# Fitting an antibody to NsrR

The site on NsrR, a helix-turn-helix transcriptional repressor from Alphaproteobacteria, mixes charged, polar and nonpolar side chains. An antibody Fv covering it must repay the cost of stripping water from polar groups while fitting an uneven surface. All structures and binding effects here are computed, not measured.

Target: MRLTSFTDYGLRMLMRMAGAPSHSFSTAELSEEFGLSRNHLAKIMQRLARAGLITTRRGGGGGALLARPADEIRLGAVVRVLEDGQSLVECLSEGGGACTLDGRCRLKTRLRAAEATFLADLDRSTLADIALVPSAAE

Starting Fv: VH: QVELVQSGAEVKKPGESLKISCKGSGYTFTDYDIGWVRQAPGKGLEWMGEIDPQDGSAEYSPSFQGQVTISADKSISTAYLQWSSLKASDTAMYYCAREGLGEIVLAYWGQGTLVTVSS VL: DIALTQPASVSGSPGQSITISCTGTSSDDISDHSISWYQQHPGKAPKLMIYEDSKRPSGVSNRFSGSKSGNTASLTISGLQAEDEADYYCSSYDDSSFSYVFGGGTKLTVL

In silico complex, binder last:
């Protein structure tokens, strides 16, 4: 099972924001830190803002902050937003992958249940539980 | 196979309204943003805006904010571009495009809809 | 805001290599942005040729290559063929306006 790189960087962004909730993070700043293009970071911010997880400012000097306290943001909810209905296993993906049968496939049914369990387990944790606290040496 | 099929060419007069469509198939429609790109005759490509079909939120290029309405009906996997009052300067080819494979690009394009607004 | 400048036209002979440039402005440098390239034949929809500066989608000939150095991205077409005659657009995503941006386009003529 593999999460997309979009979700990986989205989680990293939120973990940084949770660790410094009063700091407005810019795409330029995060691009330097993560080695990811400003395009990707802007699109991730757009997705998170649409979901009400962050607040953004447009224009130069803009940035992003968490829209809600980190201890109120469930990890399973974050993954659902960033994956936006994407399947966590190839067989459940659009187009079926290796499974050519439609929604009546017993394998598909079992994998959907496992996916739901995976997301429900993540919902036992909040963003505050995984916040990236700045190093004391920095 | 990912396919975007647009509605047919339109011939209109200034002041008329118009709604053109883009139907997506071969993928989960609500998983990807649909963008609209304008190309005036003999001119380049201009991104107009996009829509997230999941929740209906639209974003517009500053040049097109307030000029058009972008919408979607996820029950029929269709995005729309709409004018309330066409101008002769709206004569152009209009493309829909699905955003990419996580690379933040316009990876799949519709065939285009030619809109002609005679003055 | 990102603005992308391309030459209006370039030309080459069959078998030659040509390069099309795409340059940001001094104030809105593209060095930390991803650049993509699209090919458009007359009357056809654009086709993605290069993404993330240098990557080719499946089905795109390795005669097409992309690079970026500082504020300038380049599309290079080697072994020019008659069917390469088209308009070429560079594109990026402007993180200040959350908008795709296209260059003005370059008409490639194969002589």
């Amino acid at each position: 099972m593999r999460l997309t790189s979009f979700t990986d960087y989205g989680l990293r962004m939120l973990m940084r924001m949770a660790g410094a909730p009063s700091h407005s993070f810019s795409t330029a700043e995060l691009s330097e830190e993560f080695g990811l293009s400003r395009n990707h970071l802007a699109k991730i911010m757009q997705r998170l803002a649409r979901a009400g997880l962050i607040t953004t400012r447009r224009g130069g000097g803009g940035g992003a902050l968490l829209a809600r306290p980190a201890d109120e943001i469930r990890l399973g909810a974050v993954v659902r937003v960033l994956e936006d209905g994407q399947s966590l296993v190839e067989c459940l993906s659009e187009g079926g992958g290796a499974c050519t049968l439609d929604g009546r496939c017993r394998l598909k049914t079992r994998l959907r249940a496992a996916e739901a369990t995976f997301l429900a387990d993540l919902d036992r944790s909040t963003l505050a539980d995984i916040a990236l606290v700045p190093s004391a040496a920095e | 196979q990912v396919e975007l099929v647009q509605s047919g060419a339109e011939v209109k007069k200034p002041g008329e309204s118009l709604k053109i469509s883009c139907k997506g198939s071969g993928y989960t429609f609500t998983d990807y943003d649909i963008g609209w790109v304008r190309q005036a005759p003999g001119k380049g490509l201009e991104w107009m805006g996009e829509i997230d079909p999941q929740d209906g939120s639209a974003e517009y290029s500053p040049s097109f904010q307030g000029q058009v309405t972008i919408s979607a009906d996820k029950s029929i996997s269709t995005a729309y571009l709409q004018w309330s009052s066409l101008k002769a300067s709206d004569t152009a080819m209009y493309y829909c495009a699905r955003e990419g494979l996580g690379e933040i690009v316009l990876a799949y394009w519709g065939q285009g809809t030619l809109v002609t607004v005679s003055s | 805001d990102i603005a992308l400048t391309q030459p209006a036209s370039v030309s080459g002979s069959p078998g030659q290599s040509i390069t099309i440039s795409c340059t940001g402005t001094s104030s809105d440098d593209i060095s930390d942005h991803s650049i993509s390239w699209y090919q458009q034949h007359p009357g056809k929809a654009p086709k993605l040729m290069i993404y993330e500066d240098s990557k080719r989608p499946s089905g795109v000939s390795n005669r097409f290559s992309g690079s970026k150095s500082g504020n300038t991205a380049s599309l290079t077409i080697s072994g020019l063929q008659a069917e390469d005659e088209a308009d070429y657009y560079c594109s990026s995503y402007d993180d200040s306006s959350f908008s795709y941006v296209f260059g003005g386009g370059t008409k490639l003529t194969v002589l």

Binder residues carry H: (heavy) or L: (light), and target residues have no prefix. Numbering is sequential along each chain. The parent sequence is the best design so far.

## 1. L:H33Q/L:F98Y

Is L:H33Q/L:F98Y bad news for binding?

Yes, very bad news in the prediction. In the parent sequence, L:His33 rests against Arg38 and Asn39, and L:Phe98 against Ala42, Gln46 and Arg58. The variant has no reliable pose, and either substitution could be responsible.

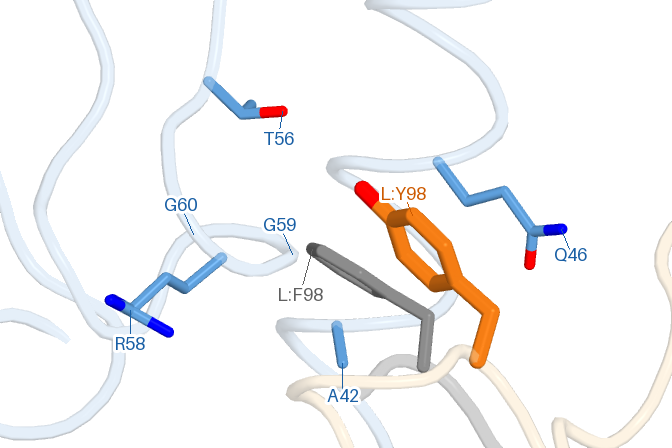
L:F98Y near Ala42, Gln46 and Arg58, with the old side chain gray, the new orange and target residues blue. Each close-up shows one of several predicted models, with close polar atoms joined by dashes; some don't hold up in repeat predictions, and the text doesn't count them.

## 2. H:D31H/L:F98E

Does H:D31H/L:F98E make a better binder than the parent sequence?

No, a poorer one is predicted, with uncertain placement. H:Asp31 touches Gly85 and lies near the like-charged Asp84. Any relief from that repulsion may be outweighed by losing the ring of L:Phe98.

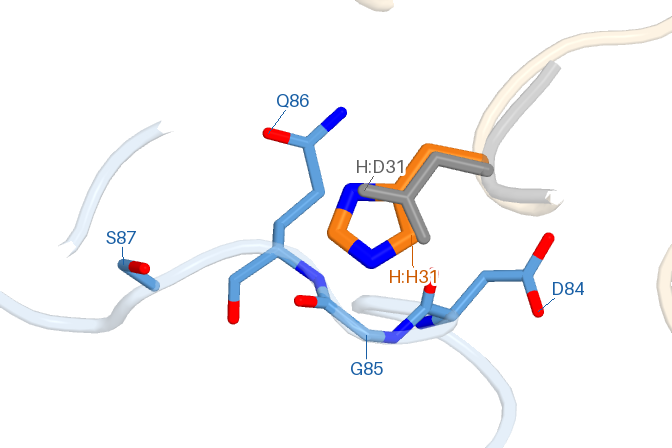
H:D31H near Asp84 and Gly85, overlaid on the parent pose.

## 3. L:D32N/L:H33K

Is binding enhanced by L:D32N/L:H33K?

No, predicted binding is greatly diminished, and no convincing pose emerges. L:Asp32 normally forms a salt bridge with Arg38. Neutralizing it while adding a neighboring lysine probably makes this loop less hospitable to arginine.

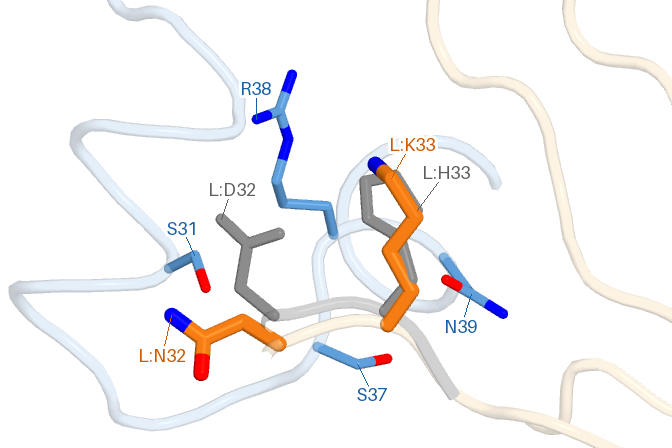
L:D32N/L:H33K near Arg38 and Asn39, overlaid on the parent pose.

## 4. H:T28V/H:F29W

Does H:T28V/H:F29W spell trouble for binding?

No, the prediction is neither good nor bad, so the parent sequence stays. H:Val28 trades a backbone hydrogen bond to Glu94 for packing against Ser93 and Gly96, perhaps an even exchange. Neither ring at H:29 steadily touches the target.

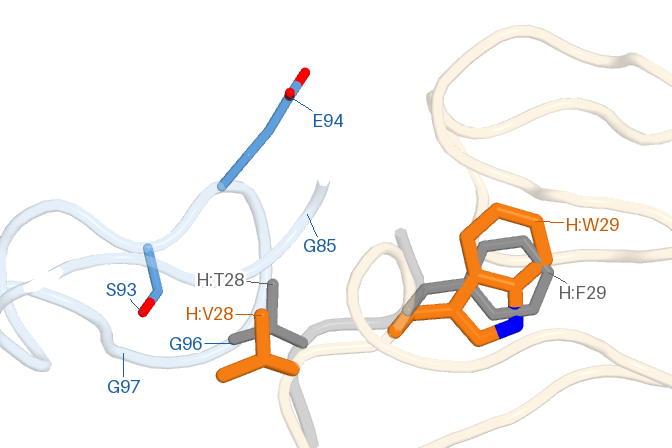
H:T28V/H:F29W near Ser93, Glu94 and Gly96, with the parent overlaid on the new pose.

## 5. H:T28K/L:S96Y

Is the H:T28K/L:S96Y version the better binder?

No, it is computed to be poorer. H:Thr28 and L:Ser96 make backbone hydrogen bonds to Glu94 and Gly59, respectively. Larger side chains might disturb these close approaches, but the new pose is too uncertain to tell.

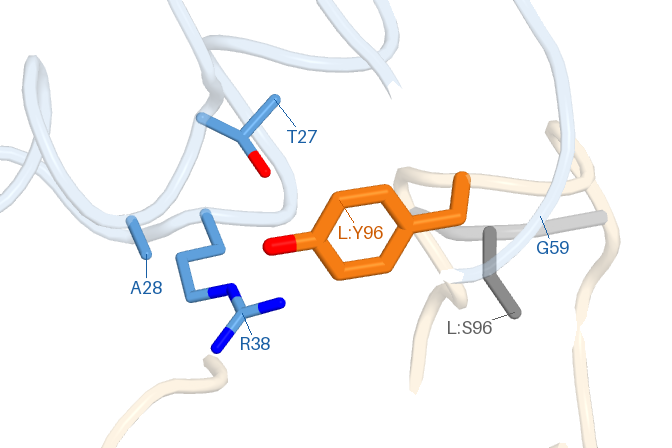
L:S96Y near Thr27 and Gly59, overlaid on the parent pose.

## 6. H:S57T/L:D95Y

Does H:S57T/L:D95Y strengthen binding?

No, modelled binding weakens sharply. H:Ser57 only grazes Arg50, whereas L:Asp95 hydrogen-bonds to Thr27 and pairs with Arg38. Losing that carboxylate seems the likelier cause, though no dependable pose confirms it.

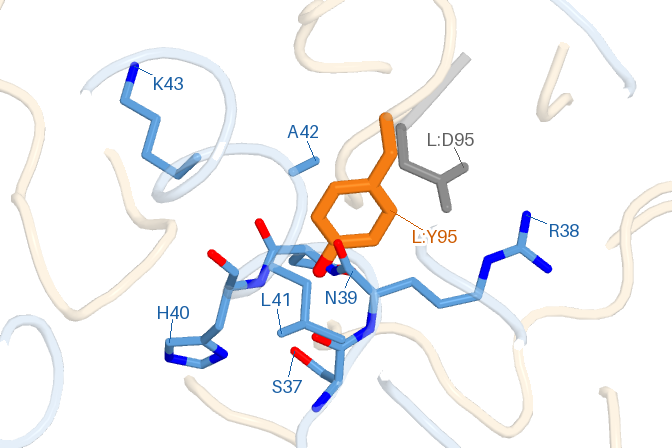
L:D95Y near Arg38 and Asn39, overlaid on the parent pose.

## 7. L:S34D/L:F98W

Is L:S34D/L:F98W bad news for binding?

No, the predicted news is very good, and this becomes the parent sequence. L:Asp34 keeps serine's hydrogen bonds to Ser37 and Asn39 and adds packing against Ser37.

In CDR-L3, L:Trp98 retains Gln46, exchanges Ala42 and Arg58 for Ala49 and Gly59, and hydrogen-bonds to the Gly59 backbone. Indole offers a broader face than phenylalanine, plus an NH donor. Together, the substitutions apparently outweigh the Arg50 salt bridges lost by H:Asp33 and H:Glu50.

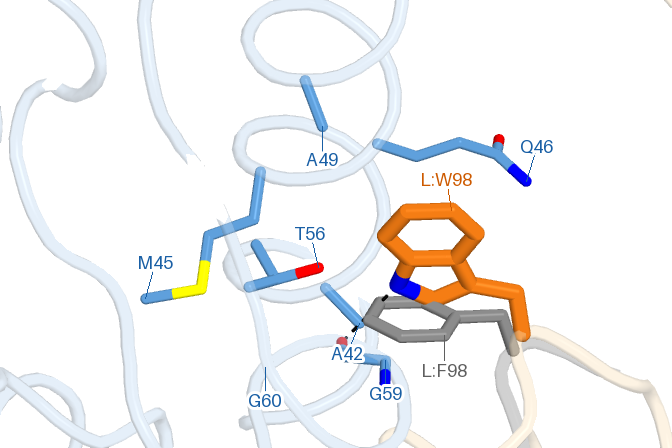
L:F98W near Gln46, Ala49 and Gly59.

## 8. H:E50S/L:D34T

Does H:E50S/L:D34T give a better binder than this parent sequence?

No, a far poorer one is expected. Shortening H:Glu50 removes its salt bridge to Lys43, while L:Thr34 bonds to Asn39 but lets go of Ser37. Both losses may matter, and renewed Arg50 salt bridges elsewhere do not compensate.

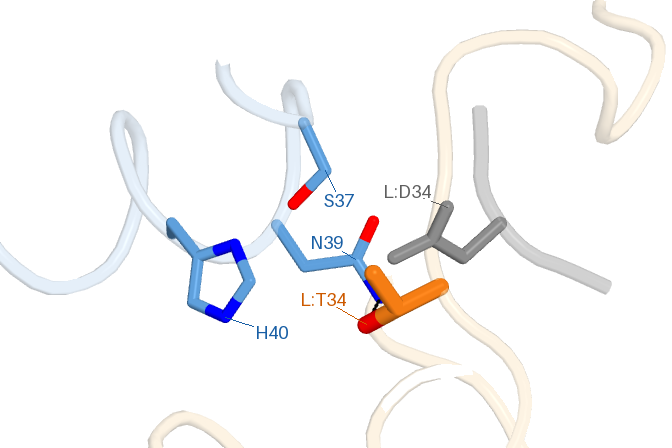
L:D34T near Ser37, Asn39 and His40.

## 9. H:I104F/L:W98Y

Is binding enhanced by H:I104F/L:W98Y?

No, computed binding falls steeply. H:Phe104 keeps isoleucine's contacts with His40 and Lys43 but loses Asn39. L:Tyr98 packs only against Ala42, suggesting that a phenol cannot reproduce the indole's reach to Gly59.

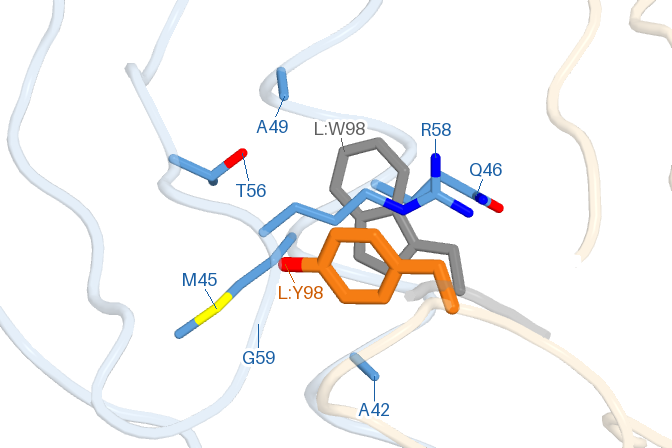
L:W98Y near Ala42, Gln46 and Gly59.

## 10. H:D33S/L:Y100T

Does H:D33S/L:Y100T hurt binding?

Yes, severely, in a prediction that leaves the pose unresolved. H:Asp33 forms a salt bridge with Lys43, which L:Tyr100 merely brushes. Serine cannot supply that charge, and removing the tyrosine ring might also loosen the binder's own packing.

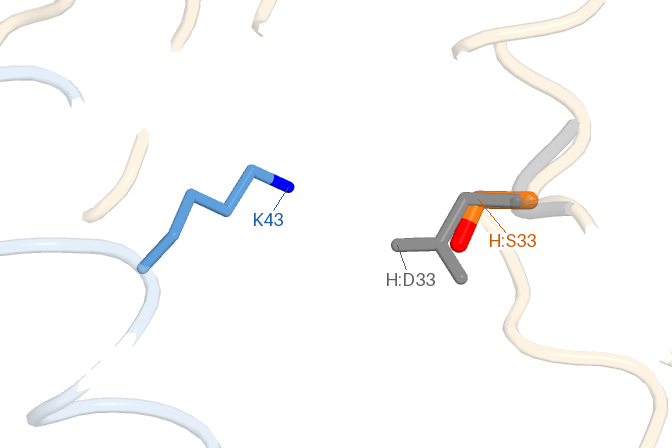
H:D33S near Lys43, overlaid on the parent pose.

## 11. H:Q54K/L:Y93W

Is the H:Q54K/L:Y93W version a better binder?

No, it is predicted to be much poorer. L:Tyr93 lies across Asn39, Ala42 and Lys43. Tryptophan keeps only Lys43 and the pose shifts, perhaps because the larger ring fits badly. H:Lys54 loses glutamine's faint contact with Asp84.

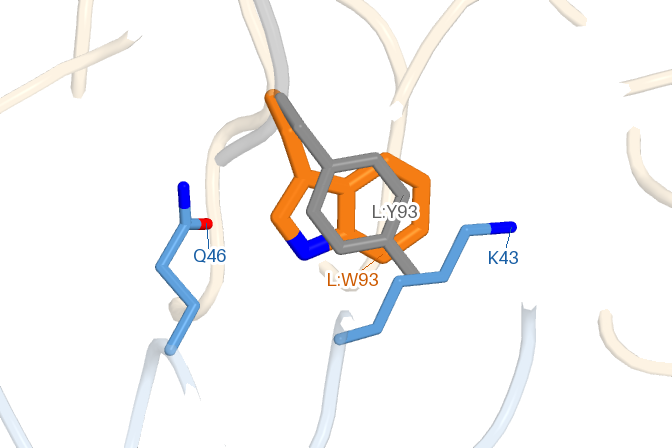
L:Y93W near Lys43 and Gln46, with the parent overlaid on the new pose.

## 12. L:Y93F/L:S97R

Does L:Y93F/L:S97R enhance binding?

No, modelled binding is much diminished. L:Phe93 only skims Asn39 and Ala42, so tyrosine's hydroxyl may help seat the ring. L:Arg97 finds no steady partner, and its charge may be unwelcome near Arg58, which serine lightly touches.

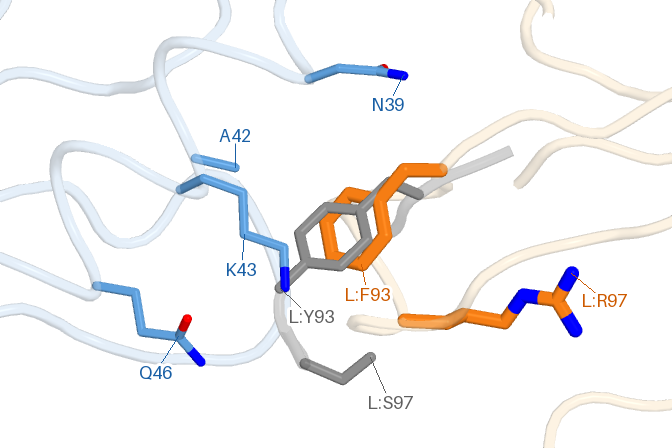
L:Y93F/L:S97R with Asn39, Ala42 and Lys43.

## 13. H:I104L/L:D32N

Is H:I104L/L:D32N bad news for binding?

Yes, the predicted loss is large. L:Asn32 preserves the packing and backbone hydrogen bond with Arg38 but not the salt bridge. H:Leu104 trades His40 for Ala42, while H:Gly102 loses its bond to His40 and H:Glu50 its bridge to Lys43. Both charge and branching may therefore matter.

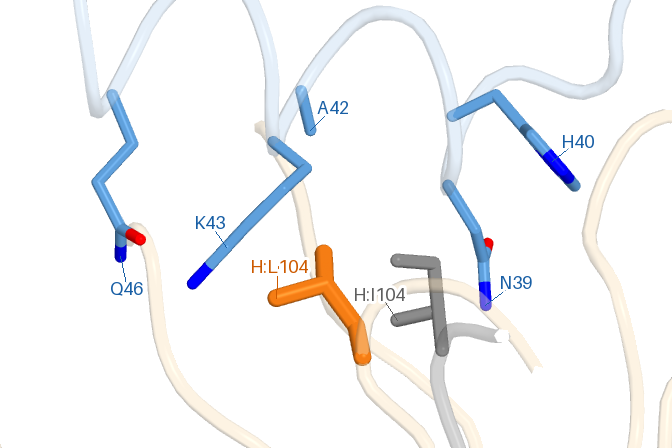
H:I104L near Asn39, His40, Ala42 and Lys43.

## 14. L:D32W/L:S92Q

Does L:D32W/L:S92Q make a better binder?

No, a far poorer one is computed, without a trustworthy pose. The salt bridge from L:Asp32 to Arg38 is again sacrificed. Glutamine might also crowd Asn39, which L:Ser92 just reaches.

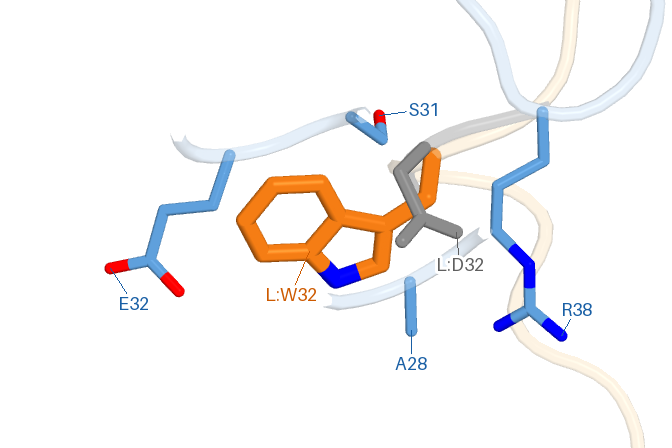
L:D32W near Ser31 and Arg38, overlaid on the parent pose.

## 15. H:E59W/H:G102W

Is binding enhanced by H:E59W/H:G102W?

Yes, predicted binding is enhanced, and both substitutions are kept. In CDR-H3, H:Trp102 retains glycine's backbone hydrogen bond to His40 and adds packing against Ser5, Phe6, Tyr9, Leu36 and His40. H:Trp59 gives up glutamate's salt bridge to Arg50 and hardly touches the target. Burying the largely nonpolar patch under H:Trp102 is the likelier benefit, although neither substitution is tested alone.

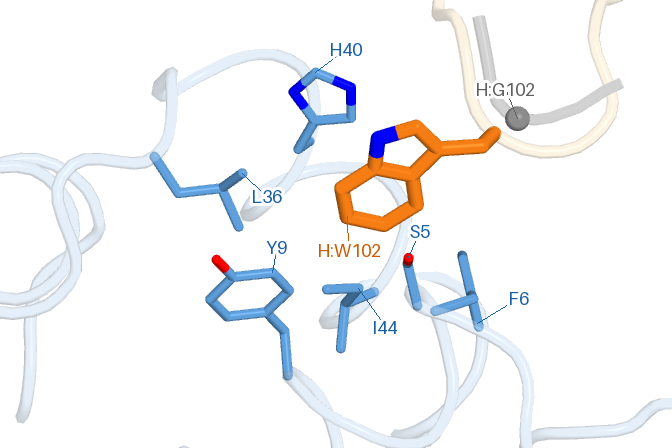
H:G102W near Phe6, Tyr9, Leu36 and His40.

## What NsrR wants from a binder

Design 15 is best overall, combining L:S34D/L:F98W with H:E59W/H:G102W, and is predicted to bind far better than the start.

Final Fv: VH: QVELVQSGAEVKKPGESLKISCKGSGYTFTDYDIGWVRQAPGKGLEWMGEIDPQDGSAWYSPSFQGQVTISADKSISTAYLQWSSLKASDTAMYYCAREGLWEIVLAYWGQGTLVTVSS VL: DIALTQPASVSGSPGQSITISCTGTSSDDISDHDISWYQQHPGKAPKLMIYEDSKRPSGVSNRFSGSKSGNTASLTISGLQAEDEADYYCSSYDDSSWSYVFGGGTKLTVL

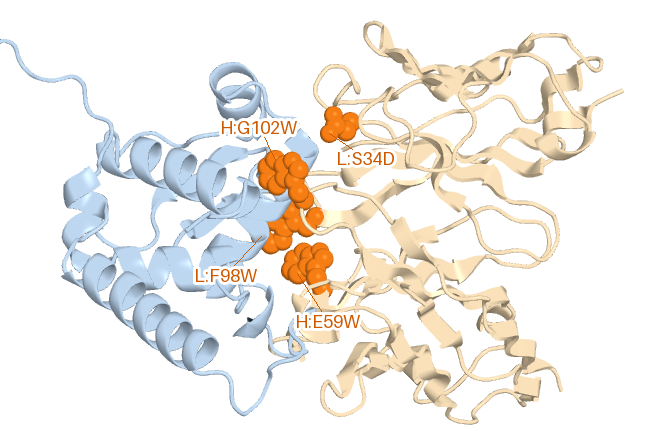
The final complex, with the target pale blue, the binder pale orange and side chains differing from the start as orange spheres.

The predictions favor carboxylates around the target's basic residues: L:Asp28, L:Asp32 and L:Asp95 at Arg38, and H:Asp33, H:Glu50 and H:Glu99 at Lys43. They also favor hydrogen-bonding partners for Ser37 and Asn39, supplied by L:His33 and L:Asp34, and the particular shapes of L:Tyr93 and H:Ile104 against the helix. Tryptophan appears to suit L:98, where it reaches the target's backbone, and H:102, where it covers nonpolar surface.

They disfavor designs that remove acids facing Arg38 or Lys43, put tyrosine or glutamate at L:98, or make even conservative swaps at L:93 and H:104. Because the substitutions come in pairs, each single-position preference remains an inference.